The target is the small subunit of acetolactate synthase from Actinomycetes, or possibly one domain of it.

Target sequence: MVARQLALIKVRTGAGTRGQVIEAVNLFRANIIDVSTESLTIEATGTQEKLEALLRVLEPYGICETVQSGVVALSRGPKGMTNSK

The site is mostly helical. One stretch carries Glu23, Asn26, Leu27 and Phe28, and another carries Glu49, Lys50, Ala53, Arg56 and Val57. Arg29 in a loop and Arg4 on a strand complete it.

The binder is a nanobody, numbered sequentially along its chain, with binding loops CDR1, CDR2 and CDR3.

Starting sequence: QVQLVESGGGLVQAGGSLRLSCAASESLDNGVPMGWFRQAPGPEREFVATIDIADGSTYYRNSVKGRFTISRDNAKNTVYLQMNNMKPEDTAVYYCAAARYDSSSRYSPNLYWGQGTQVTVSS

Here is the predicted structure of the unmutated complex.
Amino acid sequence: MVARQLALIKVRTGAGTRGQVIEAVNLFRANIIDVSTESLTIEATGTQEKLEALLRVLEPYGICETVQSGVVALSRGPKGMTNSK
Amino acid sequence: QVQLVESGGGLVQAGGSLRLSCAASESLDNGVPMGWFRQAPGPEREFVATIDIADGSTYYRNSVKGRFTISRDNAKNTVYLQMNNMKPEDTAVYYCAAARYDSSSRYSPNLYWGQGTQVTVSS
Repeated sequence: MVARQLALIKVRTGAGTRGQVIEAVNLFRANIIDVSTESLTIEATGTQEKLEALLRVLEPYGICETVQSGVVALSRGPKGMTNSK
Repeated sequence: QVQLVESGGGLVQAGGSLRLSCAASESLDNGVPMGWFRQAPGPEREFVATIDIADGSTYYRNSVKGRFTISRDNAKNTVYLQMNNMKPEDTAVYYCAAARYDSSSRYSPNLYWGQGTQVTVSS
């Protein structure tokens, strides 16, 4: 089974911390989807363990808000494929 | 506390290759990426590559795609950066990074960094 969740994370950033937050975003293969003078909004997908680790890394900067999807999953391999008829 | 030790830097001619290694003092098994950043003379450290330790997924800065390859050896707690077709623009101090939350120490850093290894590409 392959499974993923999506998270959106709004993180407080000041002039002195924005670079550190961006380093974490890149290390986790996340994306910045909104930028303001006081915050970055981050989109990340992955396993629950990966998203929990990212949230813990970002926590000291100040998480303003976060939302997570439910898990989406498919069977591995060709099982469940629909034949064209 | 995680310690990261880089090795493999040095001087190489343009078009040449180097392989960097980063050994971690502990197993980093669960949802923890490792990666490489670099810093040329100047204030900013830039992202180079990352690998997810759990599933092996990789991600690269656009300017190094097709030239650099990040890989891992979980048995040795080691991540490698194979750098091919090197250019003078690749000259920098290369840093290994790993994300870790250590619940046993509230004062541990959110990201762990190695000491860096110098890479110099001559024209």

All structures and binding effects here are computed, and only experiments could confirm them. Each design alters the running best, initially the starting sequence, and is compared with it. Substitutions are always in the binder.

## Design 1: position 35

What does G35Y do in CDR1?

Prediction: Binding is greatly reduced. Gly35 only grazes target Leu27, and with tyrosine there the complex cannot be modelled reliably. A large ring probably finds no room where there was no side chain.

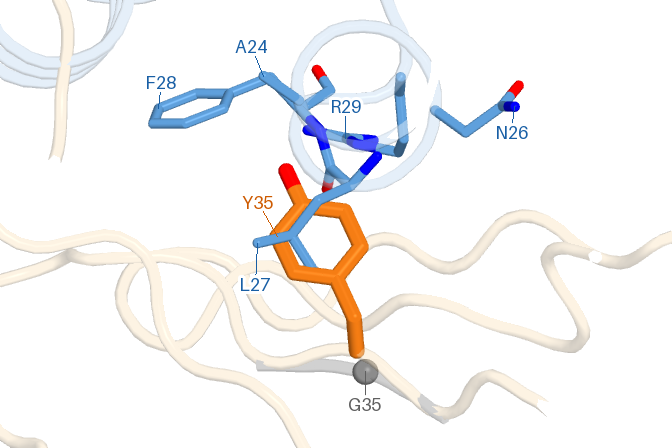
G35Y overlaid on the earlier pose near target Leu27 and Phe28, with the old side chain gray, the new one orange and target residues blue. Dashes in these pictures mark polar contacts in a single prediction; the text goes by what most predictions agree on, which may be fewer bonds.

## Design 2: position 33

How does P33A in CDR1 fare?

Prediction: The substitution is predicted to be neutral and is not kept. Pro33 rests against target Leu27 and Phe28, while the smaller alanine reaches only Leu27. Binder Tyr101 also leaves target Arg56. Neither lost contact appears essential.

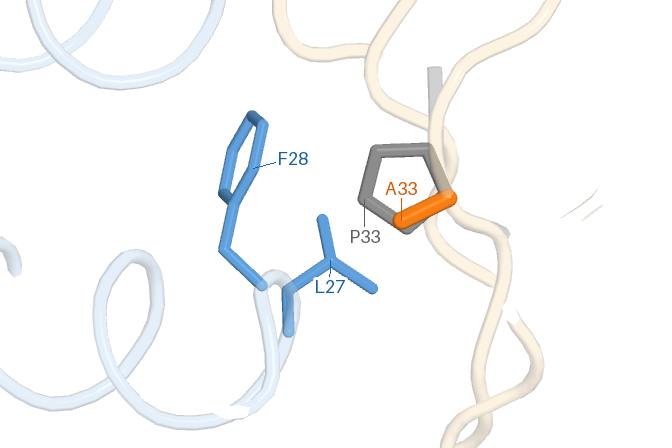
P33A beside target Leu27 and Phe28.

## Design 3: position 97

What follows from A97G in CDR3?

Prediction: Predicted affinity is lower. Alanine and glycine both make only marginal contact with target Leu27, so contacts do not explain the loss. Glycine may loosen the base of the loop.

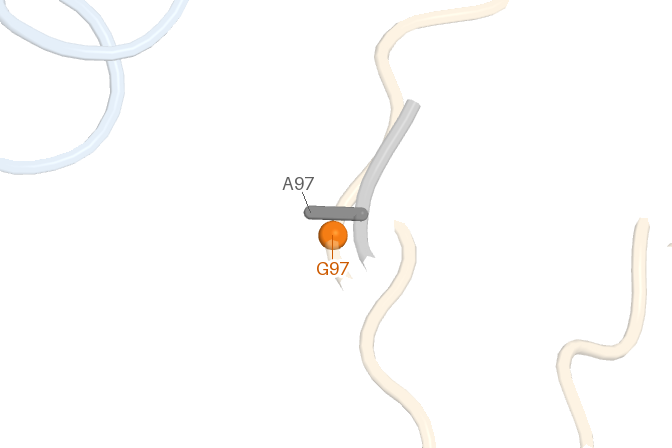
A97G, with no target residue near enough to draw.

## Design 4: position 98

How does A98V in CDR3 compare?

Prediction: Predicted binding is essentially unchanged, and Ala98 stays. Valine, like alanine, merely brushes target Leu27, so its extra bulk adds no real packing.

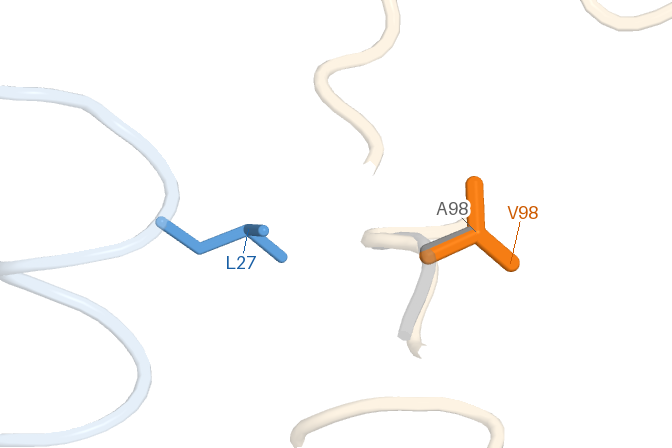
A98V near target Leu27.

## Design 5: position 50

What is the effect of T50I in CDR2?

Prediction: It is computed to be strongly unfavorable. Thr50 lies against target Leu27 and hydrogen-bonds to its backbone, whereas the variant has no dependable binding pose. Isoleucine is larger and lacks the hydroxyl, so crowding or the missing bond could be responsible.

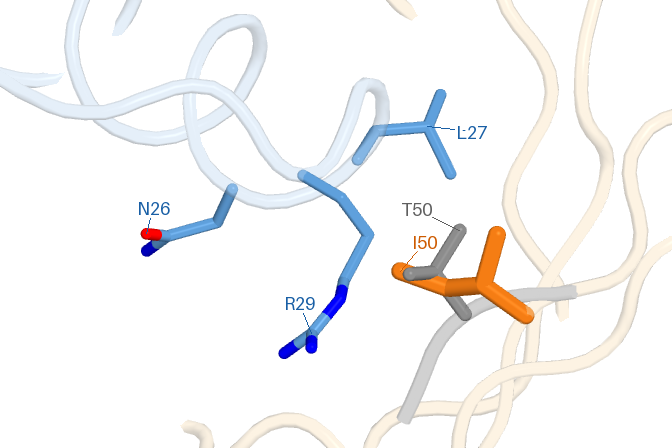
T50I with target Asn26, Leu27 and Arg29.

## Design 6: positions 35, 57 and 101

How do G35D, S57V and Y101F fare together, one in each loop?

Prediction: The design scores far below the running best. Beforehand, Gly35 skims target Leu27, Ser57 hydrogen-bonds to target Arg29 and Tyr101 leans on target Arg56. Afterwards, no credible complex emerges. Aspartate brings a charge near the leucine and valine cannot make serine's bond, but no single cause is isolated.

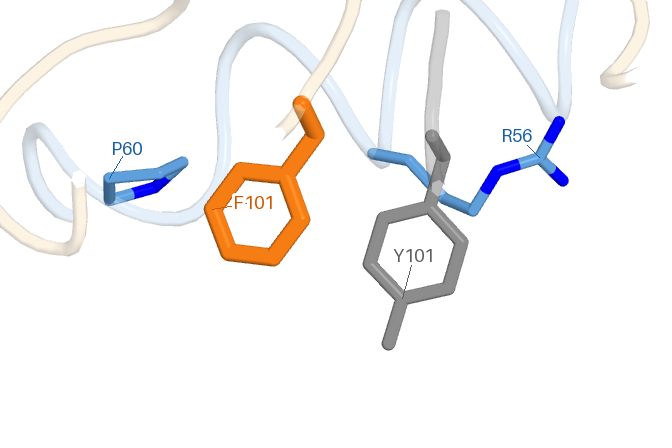
Y101F with target Arg56 and Pro60.

## Design 7: positions 31, 52 and 57

What happens with G31K in CDR1 plus D52N and S57G in CDR2?

Prediction: Predicted affinity is much lower, and the pose becomes uncertain. Gly31 sits at the fringe of target Glu49 and Lys50, Asp52 just reaches Lys50, and Ser57 bonds to target Arg29. Adding positive charge and removing negative charge near Lys50 may hurt, as may losing the serine hydroxyl.

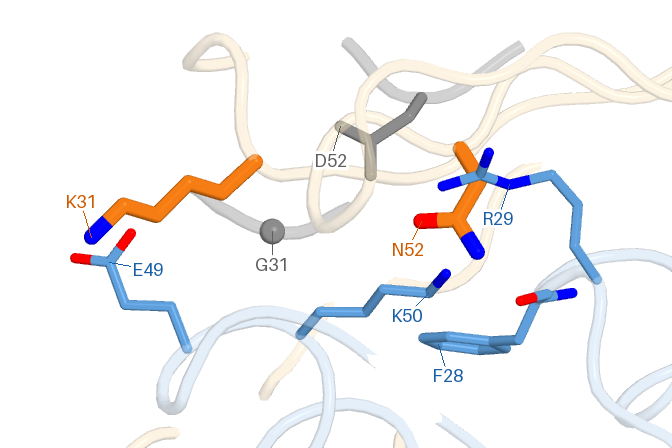
G31K and D52N overlaid on the earlier pose near target Glu49 and Lys50.

## Design 8: position 33

What does P33F do?

Prediction: It is predicted to be highly deleterious. Proline fits against target Leu27 and Phe28, but phenylalanine yields no trustworthy pose. The ring suits these hydrophobic neighbors chemically, so its size is the likelier problem.

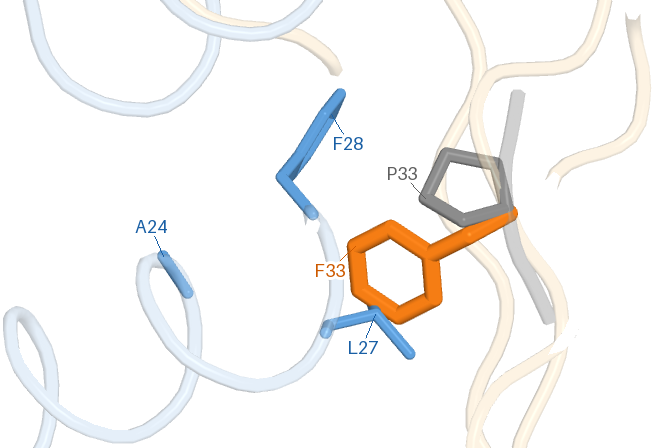
P33F overlaid on the earlier pose near target Ala24, Leu27 and Phe28.

## Design 9: positions 31, 99 and 110

How does G31Q in CDR1 combine with A99M and N110W in CDR3?

Prediction: Predicted binding is sharply reduced. Ala99 originally nestles against target Phe28, while Gly31 grazes target Glu49 and Lys50, and Asn110 grazes target Val57 and Tyr61. The variant cannot be placed with confidence. Every replacement is larger, which suggests crowding without showing where.

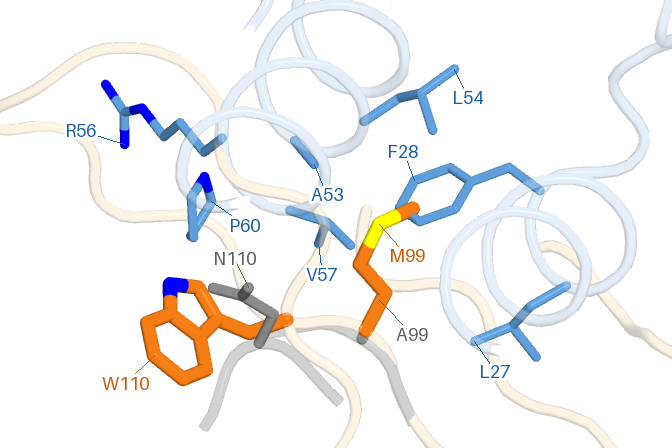
A99M and N110W overlaid on the earlier pose near target Phe28, Arg56 and Val57.

## Design 10: position 57

What comes of S57D in CDR2?

Prediction: It scores about level with the running best and is set aside. Serine's hydrogen bond to target Arg29 becomes a salt bridge with packing, and binder Tyr101 gains a hydrogen bond and packing with target Glu52. The opposite charges match, but the cost of shedding water may cancel the benefit.

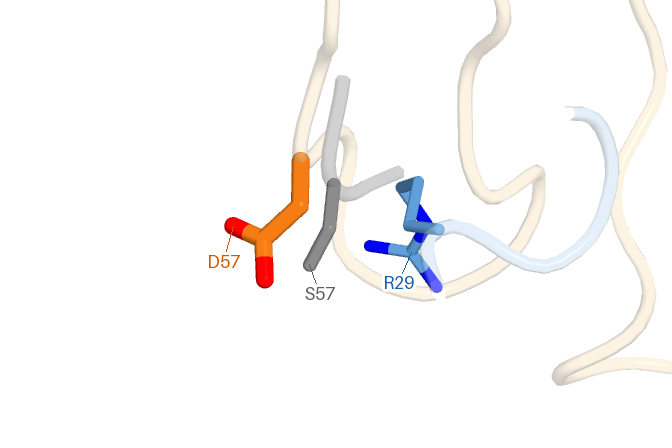
S57D beside target Arg29.

## Design 11: position 33

How does P33V compare?

Prediction: Predicted affinity is much higher, and this becomes the running best. Valine keeps proline's contacts with target Leu27 and Phe28. Binder Val32 now meets target Lys50 and Ala53, and binder Ala97 settles against Leu27, while Tyr101 releases target Arg56 and Leu111 releases target Val57.

Valine may fill a space that alanine underfills and phenylalanine overfills, while freeing the backbone from proline's ring.

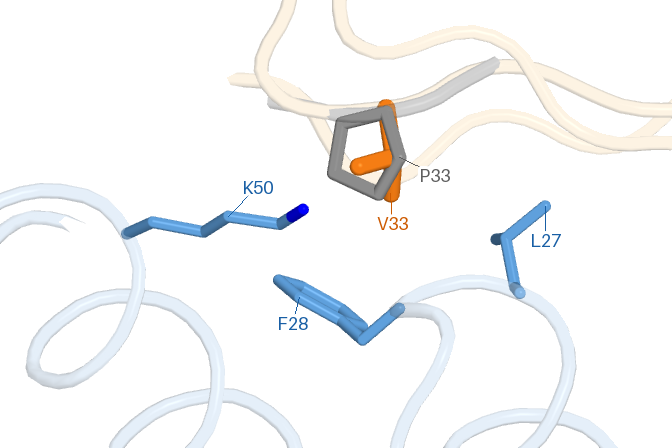
P33V with target Leu27, Phe28 and Lys50.

## Design 12: positions 59, 107 and 108

What do Y59V in CDR2 and Y107F and S108D in CDR3 do?

Prediction: The combination is computed to be unfavorable. Val59 still touches target Arg29, as tyrosine did, but positions 107 and 108 lose their faint contact with target Arg56. The binder repositions, gaining hydrogen bonds from Thr50 and Ser57 to Arg29. Meanwhile, Val32 leaves target Lys50 and Ala53, and Val33 leaves target Phe28. That lost packing may outweigh the new bonds.

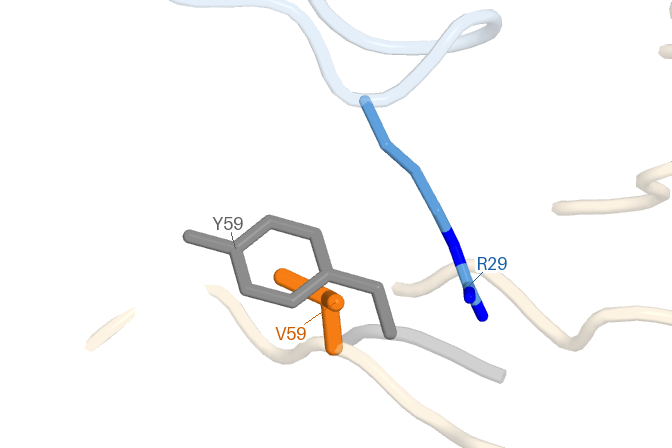
Y59V beside target Arg29.

## Design 13: position 110

What is the effect of N110S in CDR3?

Prediction: Predicted binding is reduced. Neither asparagine nor serine contacts the target consistently here. Binder Leu111 regains target Val57 while binder Pro109 loses target Ala53, an exchange that does not clearly explain the decline.

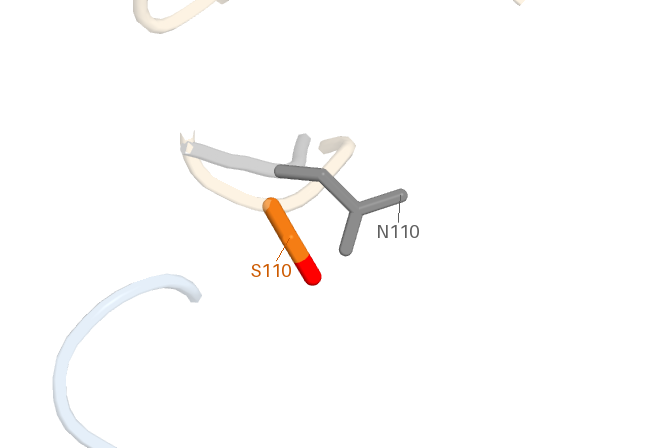
N110S, with no target residue within drawing range.

## Design 14: positions 33, 101 and 107

How do V33T, Y101G and Y107F fare together?

Prediction: They are predicted to be strongly deleterious. Threonine retains valine's contacts with target Leu27 and Phe28 and adds a hydrogen bond to the Leu27 backbone. Position 101 stays peripheral, near target Ala53 and now Glu49, and position 107 loses its light touch on target Arg56. The binder moves, and Pro109 parts from Ala53 and Arg56. A polar group at 33 or a looser CDR3 could each contribute.

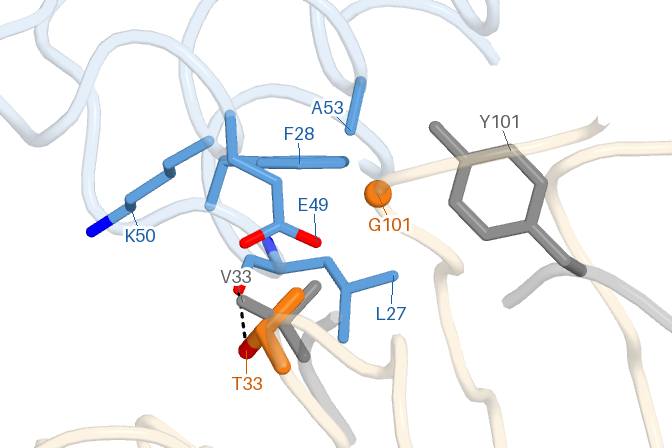
V33T and Y101G with target Leu27, Phe28, Glu49, Lys50 and Ala53.

## Design 15: position 32

What does V32L do in CDR1?

Prediction: It scores far below the running best. Valine lies against target Phe28, Lys50 and Ala53. Leucine keeps Ala53 but trades the others for target Glu49, suggesting that the longer side chain fits this hollow poorly.

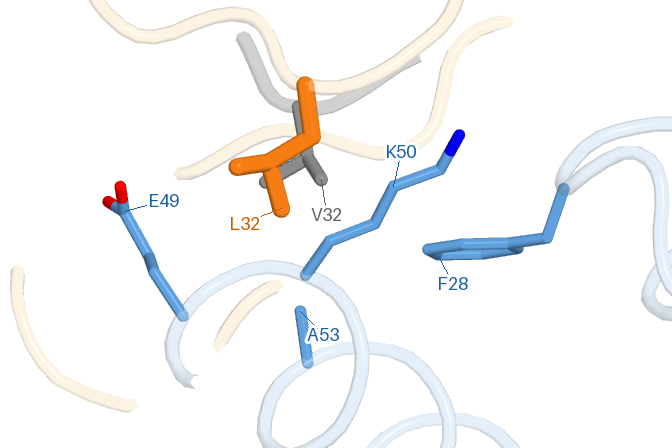
V32L with target Phe28, Glu49, Lys50 and Ala53.

## Design 16: positions 100, 108 and 110

What follows from R100G, S108R and N110S in CDR3?

Prediction: Predicted binding is improved, and all three are carried forward. Position 110, previously without lasting contact, now presses against target Arg56 and Val57. Gly100 skims target Ala53, where arginine had no stable partner, and Arg108 loses serine's faint contact with Arg56. Binder Val32 gains target Glu49 and Leu111 regains Val57, while Pro109 leaves Ala53 and Arg56.

N110S alone is computed to be unfavorable, so the gain needs at least one of its companions. Glycine may let the loop settle differently.

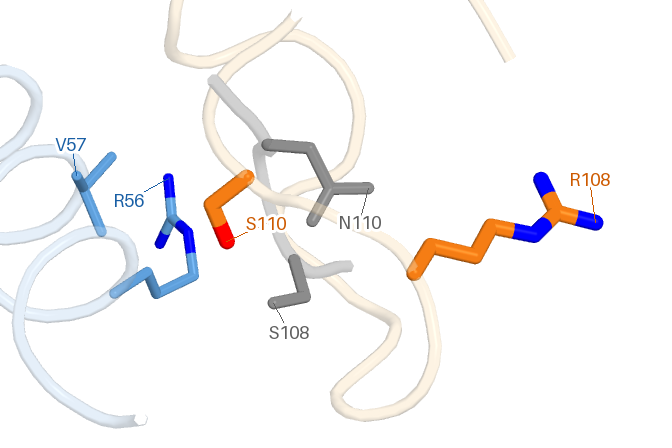
N110S and S108R with target Arg56 and Val57.

## The resulting binder

The best design overall carries P33V, R100G, S108R and N110S. Its predicted affinity is far higher than at the start, and its interface is modelled with confidence.

Final sequence: QVQLVESGGGLVQAGGSLRLSCAASESLDNGVVMGWFRQAPGPEREFVATIDIADGSTYYRNSVKGRFTISRDNAKNTVYLQMNNMKPEDTAVYYCAAAGYDSSSRYRPSLYWGQGTQVTVSS

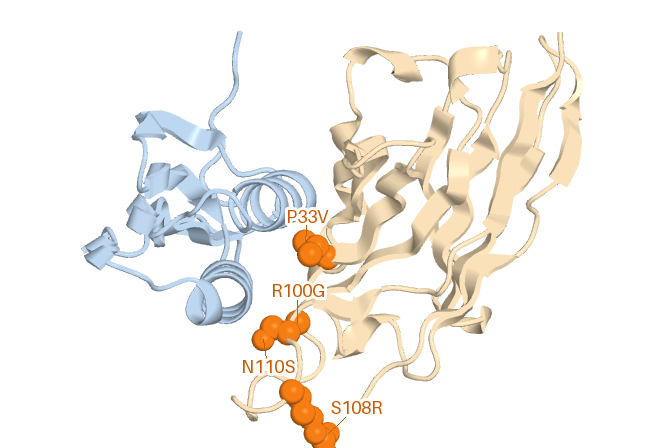
The final complex, with the target pale blue, the binder pale orange and side chains that differ from the start as orange spheres.

## What this target wants

The predictions favor compact, nonpolar side chains around target Leu27 and Phe28, supplied by binder Val33, Ala97 and Ala99. They also favor valine at 32 against target Glu49, Lys50 and Ala53, and threonine at 50 bonding to the Leu27 backbone. Binder Ser110 and Leu111 cover the target's Arg56 and Val57 patch, with serine favored only in the altered CDR3.

In the final model, binder Phe37, Phe47, Tyr59 and Trp113 provide aromatic packing along target Glu23, Asn26, Leu27 and Arg29. Salt bridges join binder Arg45 to target Glu23, Asp52 to Lys50, and Asp55 to Arg4. None of these binder positions is tested alone.

The predictions argue against aromatic bulk at 33 or 35, leucine at 32, isoleucine at 50 and glycine at 97. Added polar contacts with target Arg29 bring no predicted gain in these designs, so close fit around Leu27 and Phe28 appears to be the better priority.